Side-chain substitutions in a minibinder directed at neuroglobin

The site on neuroglobin, an oxygen-binding heme protein, posed a problem of mixed chemistry: its helices placed leucine, valine and tyrosine side chains close to acidic and basic ones. An 85-residue minibinder had to cover nonpolar surface while accommodating the surrounding charges.

Target sequence: MELPEPELIRQSWREVSRSPLEHGTVLFARLFDLEPDLLPLFQYNCRQFSSPEDCLSSPEFLDHIRKVMLVIDAAVTNVEDLSSLEEYLAGLGRKHRAVGVKLSSFSTVGESLLYMLEKCLGPAFTPATRAAWSQLYGAVVQAMSRGWGGE

Starting binder: DRRERRFRREYERALRLLREAARNGPSSESVERALFAFKILFAMARGNSRARRLLEKIERQVEREFGNSDFGREFRRFMRDDDWV

The predicted pose of the binder on its target:
Amino acid sequence: MELPEPELIRQSWREVSRSPLEHGTVLFARLFDLEPDLLPLFQYNCRQFSSPEDCLSSPEFLDHIRKVMLVIDAAVTNVEDLSSLEEYLAGLGRKHRAVGVKLSSFSTVGESLLYMLEKCLGPAFTPATRAAWSQLYGAVVQAMSRGWGGE
Amino acid sequence: DRRERRFRREYERALRLLREAARNGPSSESVERALFAFKILFAMARGNSRARRLLEKIERQVEREFGNSDFGREFRRFMRDDDWV
């Protein structure tokens, strides 16, 4: 139907972005709960994590969370026109494909994002705000999907 | 054209963020935003040698002017990071 409502996105993200690491941790805890097979893809210094709790407490993964939250922040900043991010997101998609992330896993990431937003915002996470975030996330995934074009 | 206008717009935004990070000191949020803006520009410049030469000039300027600062150290780390999400 319509493009995402920019002000709903900006207002809701303002709350989340006050504590990006805390909220990013909620996102990834949910992600690993929904799709445990993603945990082995995160290895640092040839070390694999034994549990999601071990992963979510590691300094290396906390750096990854910060970077993911910066990517989401960039999508919010460009909510009215994502064209500036297209090449970056396509490259990000290729990198995820190369390490074994399936394109279908981005549905799980999307559900985990919406879960985190609901937990952070409570009653302020209205159906309209949820719809706006679903539209923004769909556009981000569409841009990333160019990384899977060959397979 | 539209692609060149988009690149110019993002280039000016990235320069503004760079100047703000340099003026404001070593705030990690300010530095991270500036570095990420250059990551976006680097992706946009893929396959365009003129745009890449411009970005390489800025990289050298950052090293000359800020090489011993917190910003310069973060910029060097960022330019080495192949897997920045």

All structures and binding effects were computed, and none was measured experimentally. A script chose the substitutions, making each mutant from the best design so far. Residues belong to the binder unless assigned to the target.

The first mutant combined R6K, F36L and A43R, and computed binding went down. In helix 1, K6 formed a salt bridge with target D81. In helix 2, L36 kept the phenylalanine's contacts with target L70 and Y88 but lost target V71 and A74. R43 brought positive charge near target R94 and K95, a possible source of repulsion.

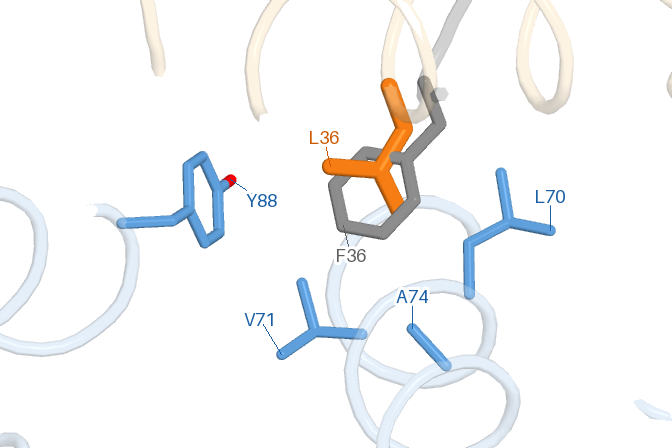
F36L is shown with target L70, V71, A74 and Y88, with the old side chain gray, the new one orange and target residues blue. The close-ups each come from a single predicted structure, whose polar contacts are dashed; the text counts only contacts that most of the models share.

A43H alone was predicted to be damaging relative to the starting design. Alanine had rested against target E87 and Y88, whereas the histidine mutant could not be placed reliably. Together with the arginine result, this suggested limited room there.

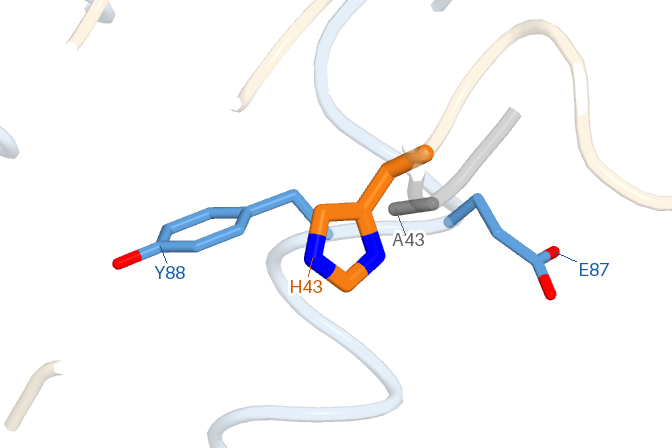
A43H is shown beside target E87 and Y88.

With E32F, F36L and D83R, computed binding went up. In helix 2, E32 had only grazed target R66 and L70, while F32 lay against target R66 and K67, plausibly using their hydrocarbon stems. L36 touched target L70, V71 and Y88, and R83 in the terminal loop reached target V99. No single substitution could be credited, and all three were carried forward.

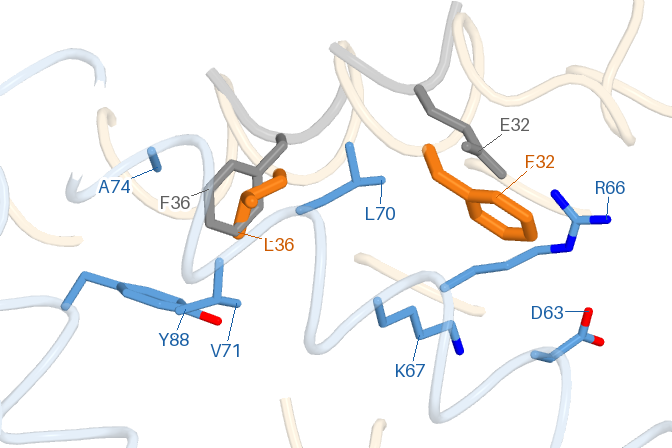
F36L and E32F are shown with target D63, R66, K67, L70, V71, A74 and Y88.

The predicted effect of I40A was strongly negative. This helix 2 isoleucine had nestled against target L85 and Y88, and shortening it left no dependable binding geometry. Its branched nonpolar bulk probably helped anchor the helix.

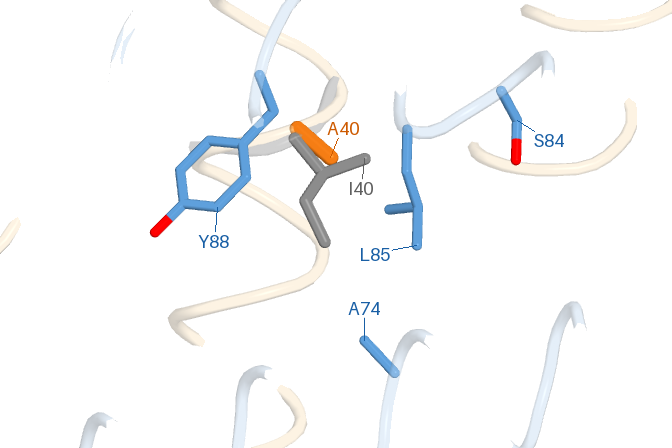
I40A is shown near target A74, S84, L85 and Y88.

F32L, A37L and R83N together lowered computed binding. L32 still met target R66 and K67 and added target L70, but N83 lost the arginine's contact with target V99. Position 37 in helix 2 made no lasting contact in either form. The cost could not be assigned to one substitution.

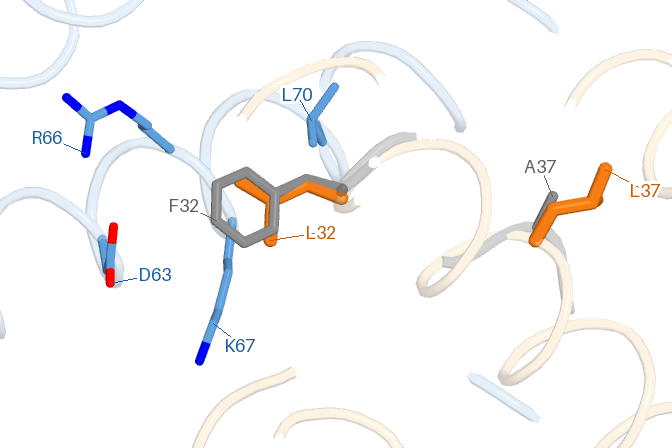
F32L and A37L are shown with target D63, R66, K67 and L70.

The mutant carrying M44Y and W84H was predicted to be severely damaged in binding and had no trustworthy placement. In the best design so far, W84 of the terminal loop occupied a largely nonpolar pocket formed by target L41, F42, H64, H96, V99 and V101, while M44 in helix 2 merely brushed target S84 and E87. A smaller, more polar histidine would probably fill that pocket poorly, although the tyrosine may also have interfered.

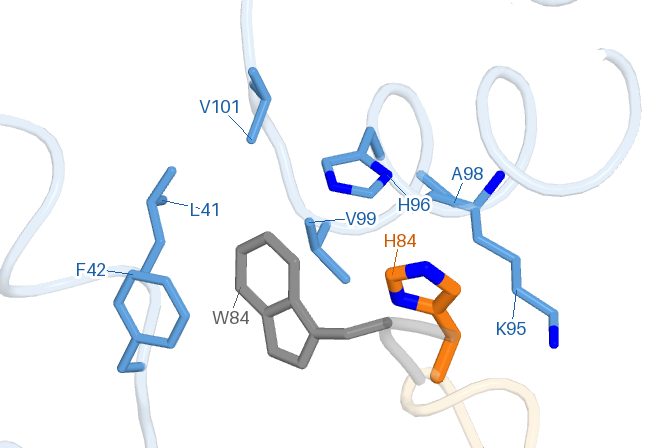
W84H is shown with the mutant laid onto the earlier design's pose, among target L41, F42, K95, H96, A98, V99 and V101.

E10Q with E29W was predicted to be advantageous, and both were kept. In helix 2, E29 had contacted target L70, whereas the broad tryptophan ring spread over target P20, M69, L70 and D73. In helix 1, Q10 stayed against target S84 and added a hydrogen bond to target N78, while neighboring R9 gained a salt bridge with target D81. Either the wider packing or the polar contacts could have supplied the gain.

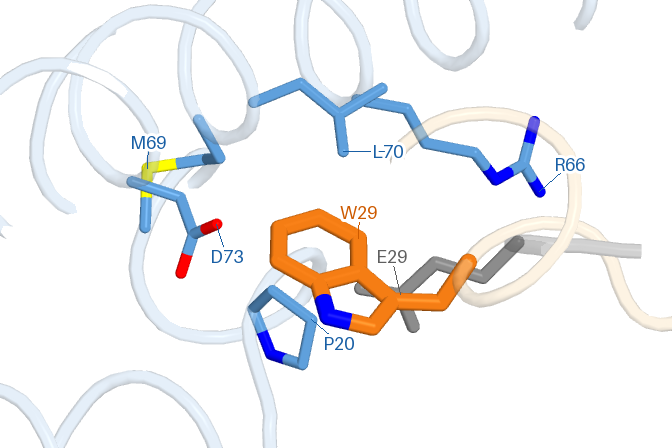
E29W is shown with target P20, R66, M69, L70 and D73.

N48S was predicted to be tolerated, with essentially no change, and was not adopted. Neither side chain at this loop position engaged the target consistently, although W84 and V85 lost contacts with target H64 and K95, respectively.

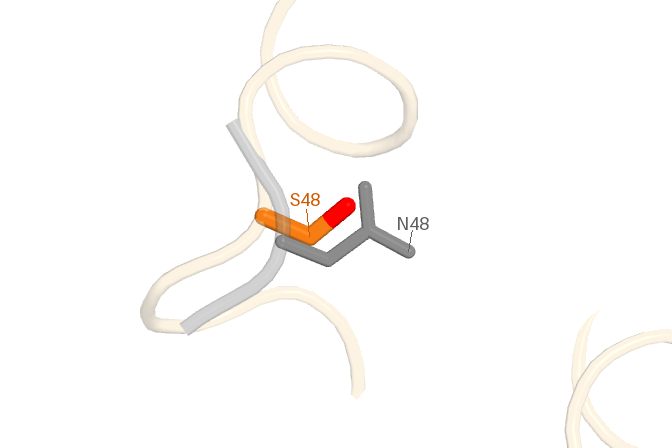
N48S is shown with no target residue close enough to draw.

S28R had a positive predicted effect and was retained. The serine in helix 2 had scarcely reached target R66. The longer arginine lay alongside that residue and formed a salt bridge with target D63, gains that apparently outweighed the closeness of two positive charges.

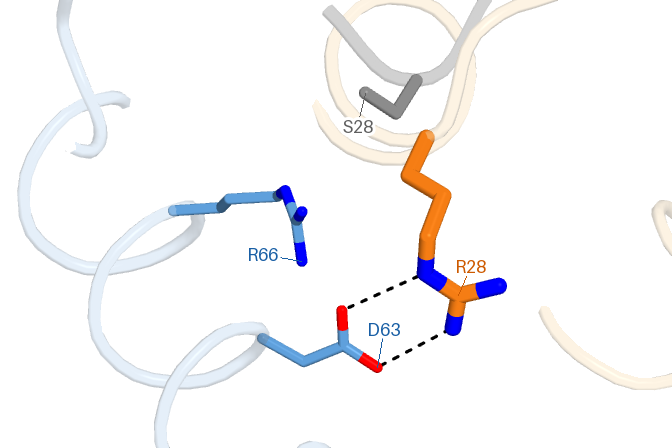
S28R is shown beside target D63 and R66.

Computed binding fell with F78E and D82E. In helix 4, E78 replaced the phenylalanine's packing against target K67 with a salt bridge. In the terminal loop, E82 lost the aspartate's salt bridge to that same lysine and its backbone hydrogen bond to target K95. W84 also withdrew from target L41, F42 and H64, suggesting a displaced loop.

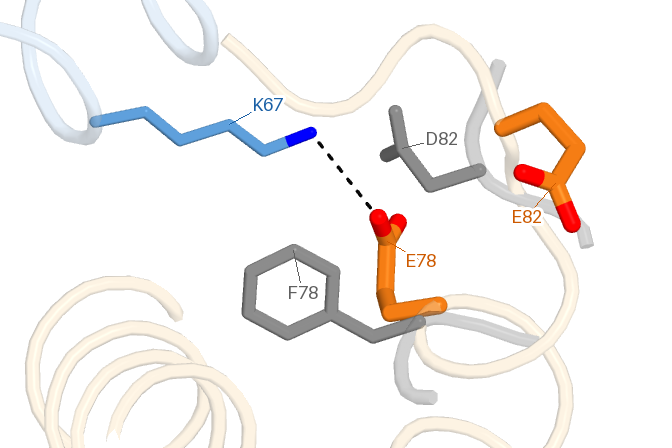
D82E and F78E are shown with target K67, with the old binder laid onto the new pose.

R16A, R52Q and D82E were jointly predicted to be damaging. Positions 16 and 52, in helices 1 and 3, had no persistent target partners before or after. E82 again only skimmed target K95, and W84 lost the same pocket contacts. One extra methylene may have disturbed the loop, but D82E was not examined alone.

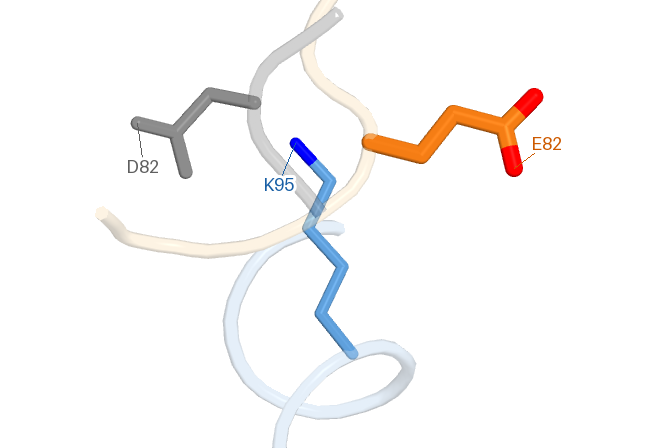
D82E is shown near target K95, with the old binder laid onto the new pose.

R13Y left computed binding about level and was not kept. The tyrosine in helix 1 gave up the arginine's contact with target T77, and Q10 lost its hydrogen bond to target N78, suggesting that neither interaction was essential.

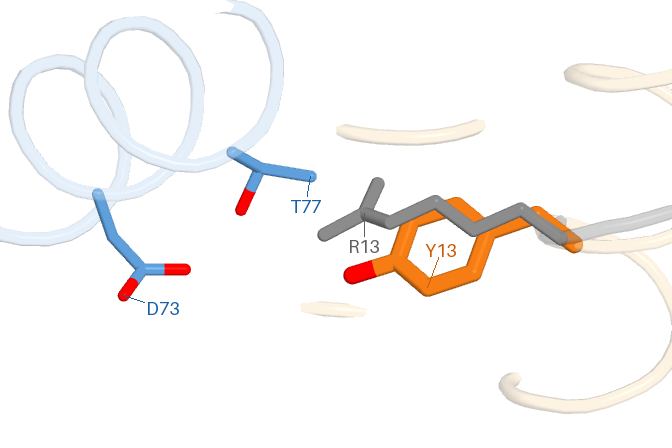
R13Y is shown with target D73 and T77.

For L17V with D81N, the predicted effect was negative. Neither position, in helices 1 and 4 respectively, held a stable target contact before or after. However, F78 and D82 both lost target K67, and D82 lost its backbone bond to target K95, so the harm may have been indirect.

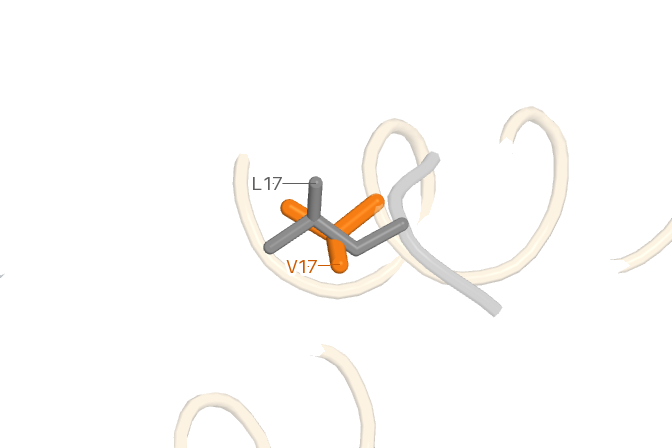
L17V is shown with no target residue near enough to include.

Combining R33K, A34L and L54K reduced computed binding. In helix 2, K33 remained against target L70 but lacked the arginine's salt bridge to target D73. Positions 34 and 54 stayed out of regular contact, yet D82 lost its bridge to target K67 and W84 left target L41 and F42. Altered packing within the binder was one possible cause.

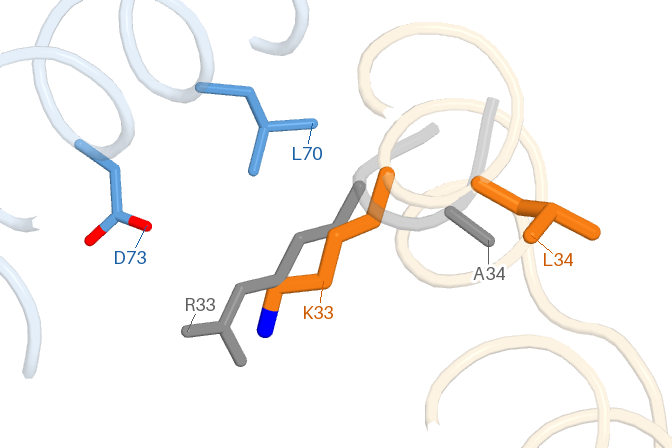
R33K and A34L are shown with target L70 and D73.

F78E by itself was predicted to be damaging. Glutamate again paired with target K67, where phenylalanine had packed, but D82 lost its own bridge to that lysine, R33 lost target D73 and W84 lost target L41. The new carboxylate may have competed for a partner that was already engaged.

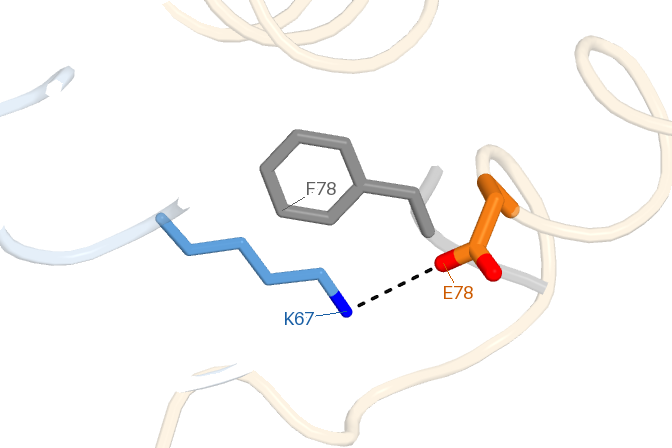
F78E is shown beside target K67.

On its own, R33K was predicted to be tolerated, with no clear change, and arginine was kept. Lysine preserved both the contact with target L70 and the salt bridge with target D73. This pointed to A34L, L54K or the combination as the source of the earlier decline.

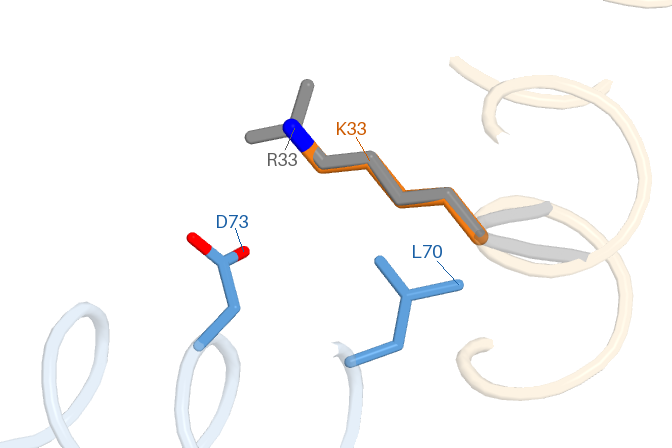
R33K is shown with target L70 and D73.

With R16A alone, computed binding went down. Neither residue made sustained contact with the target, so the contacts did not explain the result. It did mean that D82E could not take sole blame when the two occurred together.

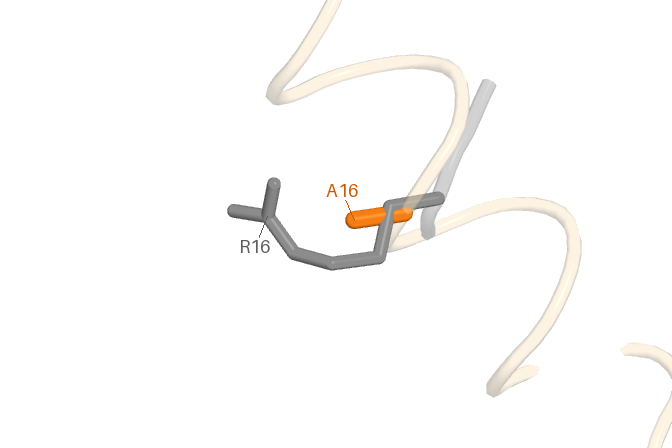
R16A is shown with no target residue within drawing range.

Q10N, F78Y and R83D had a negative predicted effect. The shorter N10 hydrogen-bonded to target S84 instead of target N78, Y78 no longer rested on target K67, and position 83 remained marginal to the interface. R6 and R9 also lost their salt bridges with target D81. Any of these changes might have contributed.

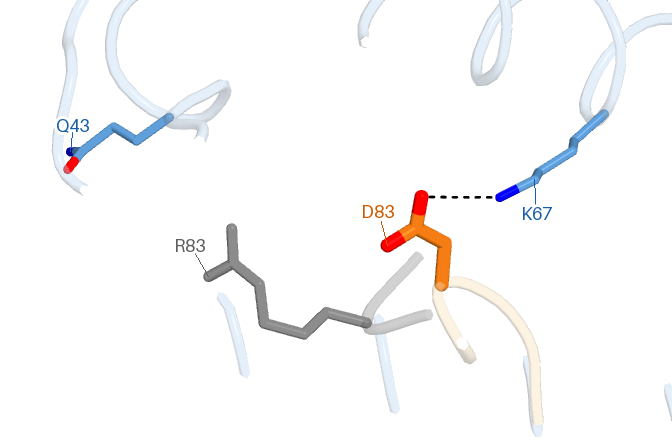
R83D is shown near target Q43 and K67.

The best design overall carried E10Q, S28R, E29W, E32F, F36L and D83R. Its predicted binding was far better than that of the starting design, and its interface was modelled with confidence.

Final binder: DRRERRFRRQYERALRLLREAARNGPSRWSVFRALLAFKILFAMARGNSRARRLLEKIERQVEREFGNSDFGREFRRFMRDDRWV

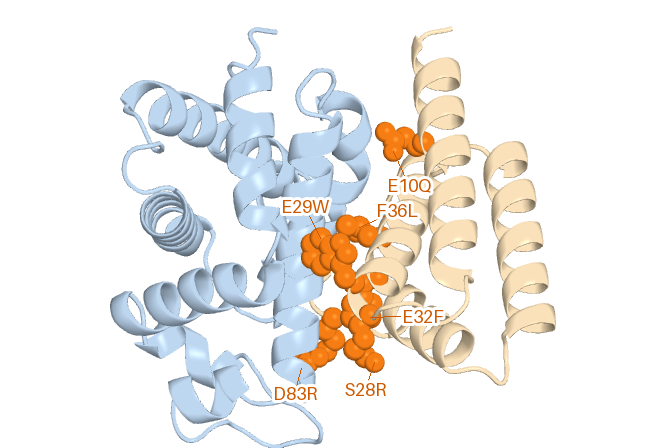
The final complex is shown with the target pale blue, the binder pale orange and side chains that differ from the start as orange spheres.

The predictions favored a nonpolar face on helix 2, with W29, F32, L36 and I40 covering the target from R66 through L70 and V71 to L85 and Y88, and with a small residue at 43. Support was most direct for isoleucine at 40 and alanine at 43, because the others changed only in combinations. Around this face, they favored arginine at 28 for target D63, accepted arginine or lysine at 33 for target D73, and placed R6 and R9 opposite target D81. Near the C terminus, they favored tryptophan at 84 in the pocket lined by target L41 and F42, with F78 and D82 meeting target K67. They argued against enlarging 43, trimming 40, placing an acid at 78 or replacing R16 with alanine and, less directly, against lengthening D82 or shrinking W84.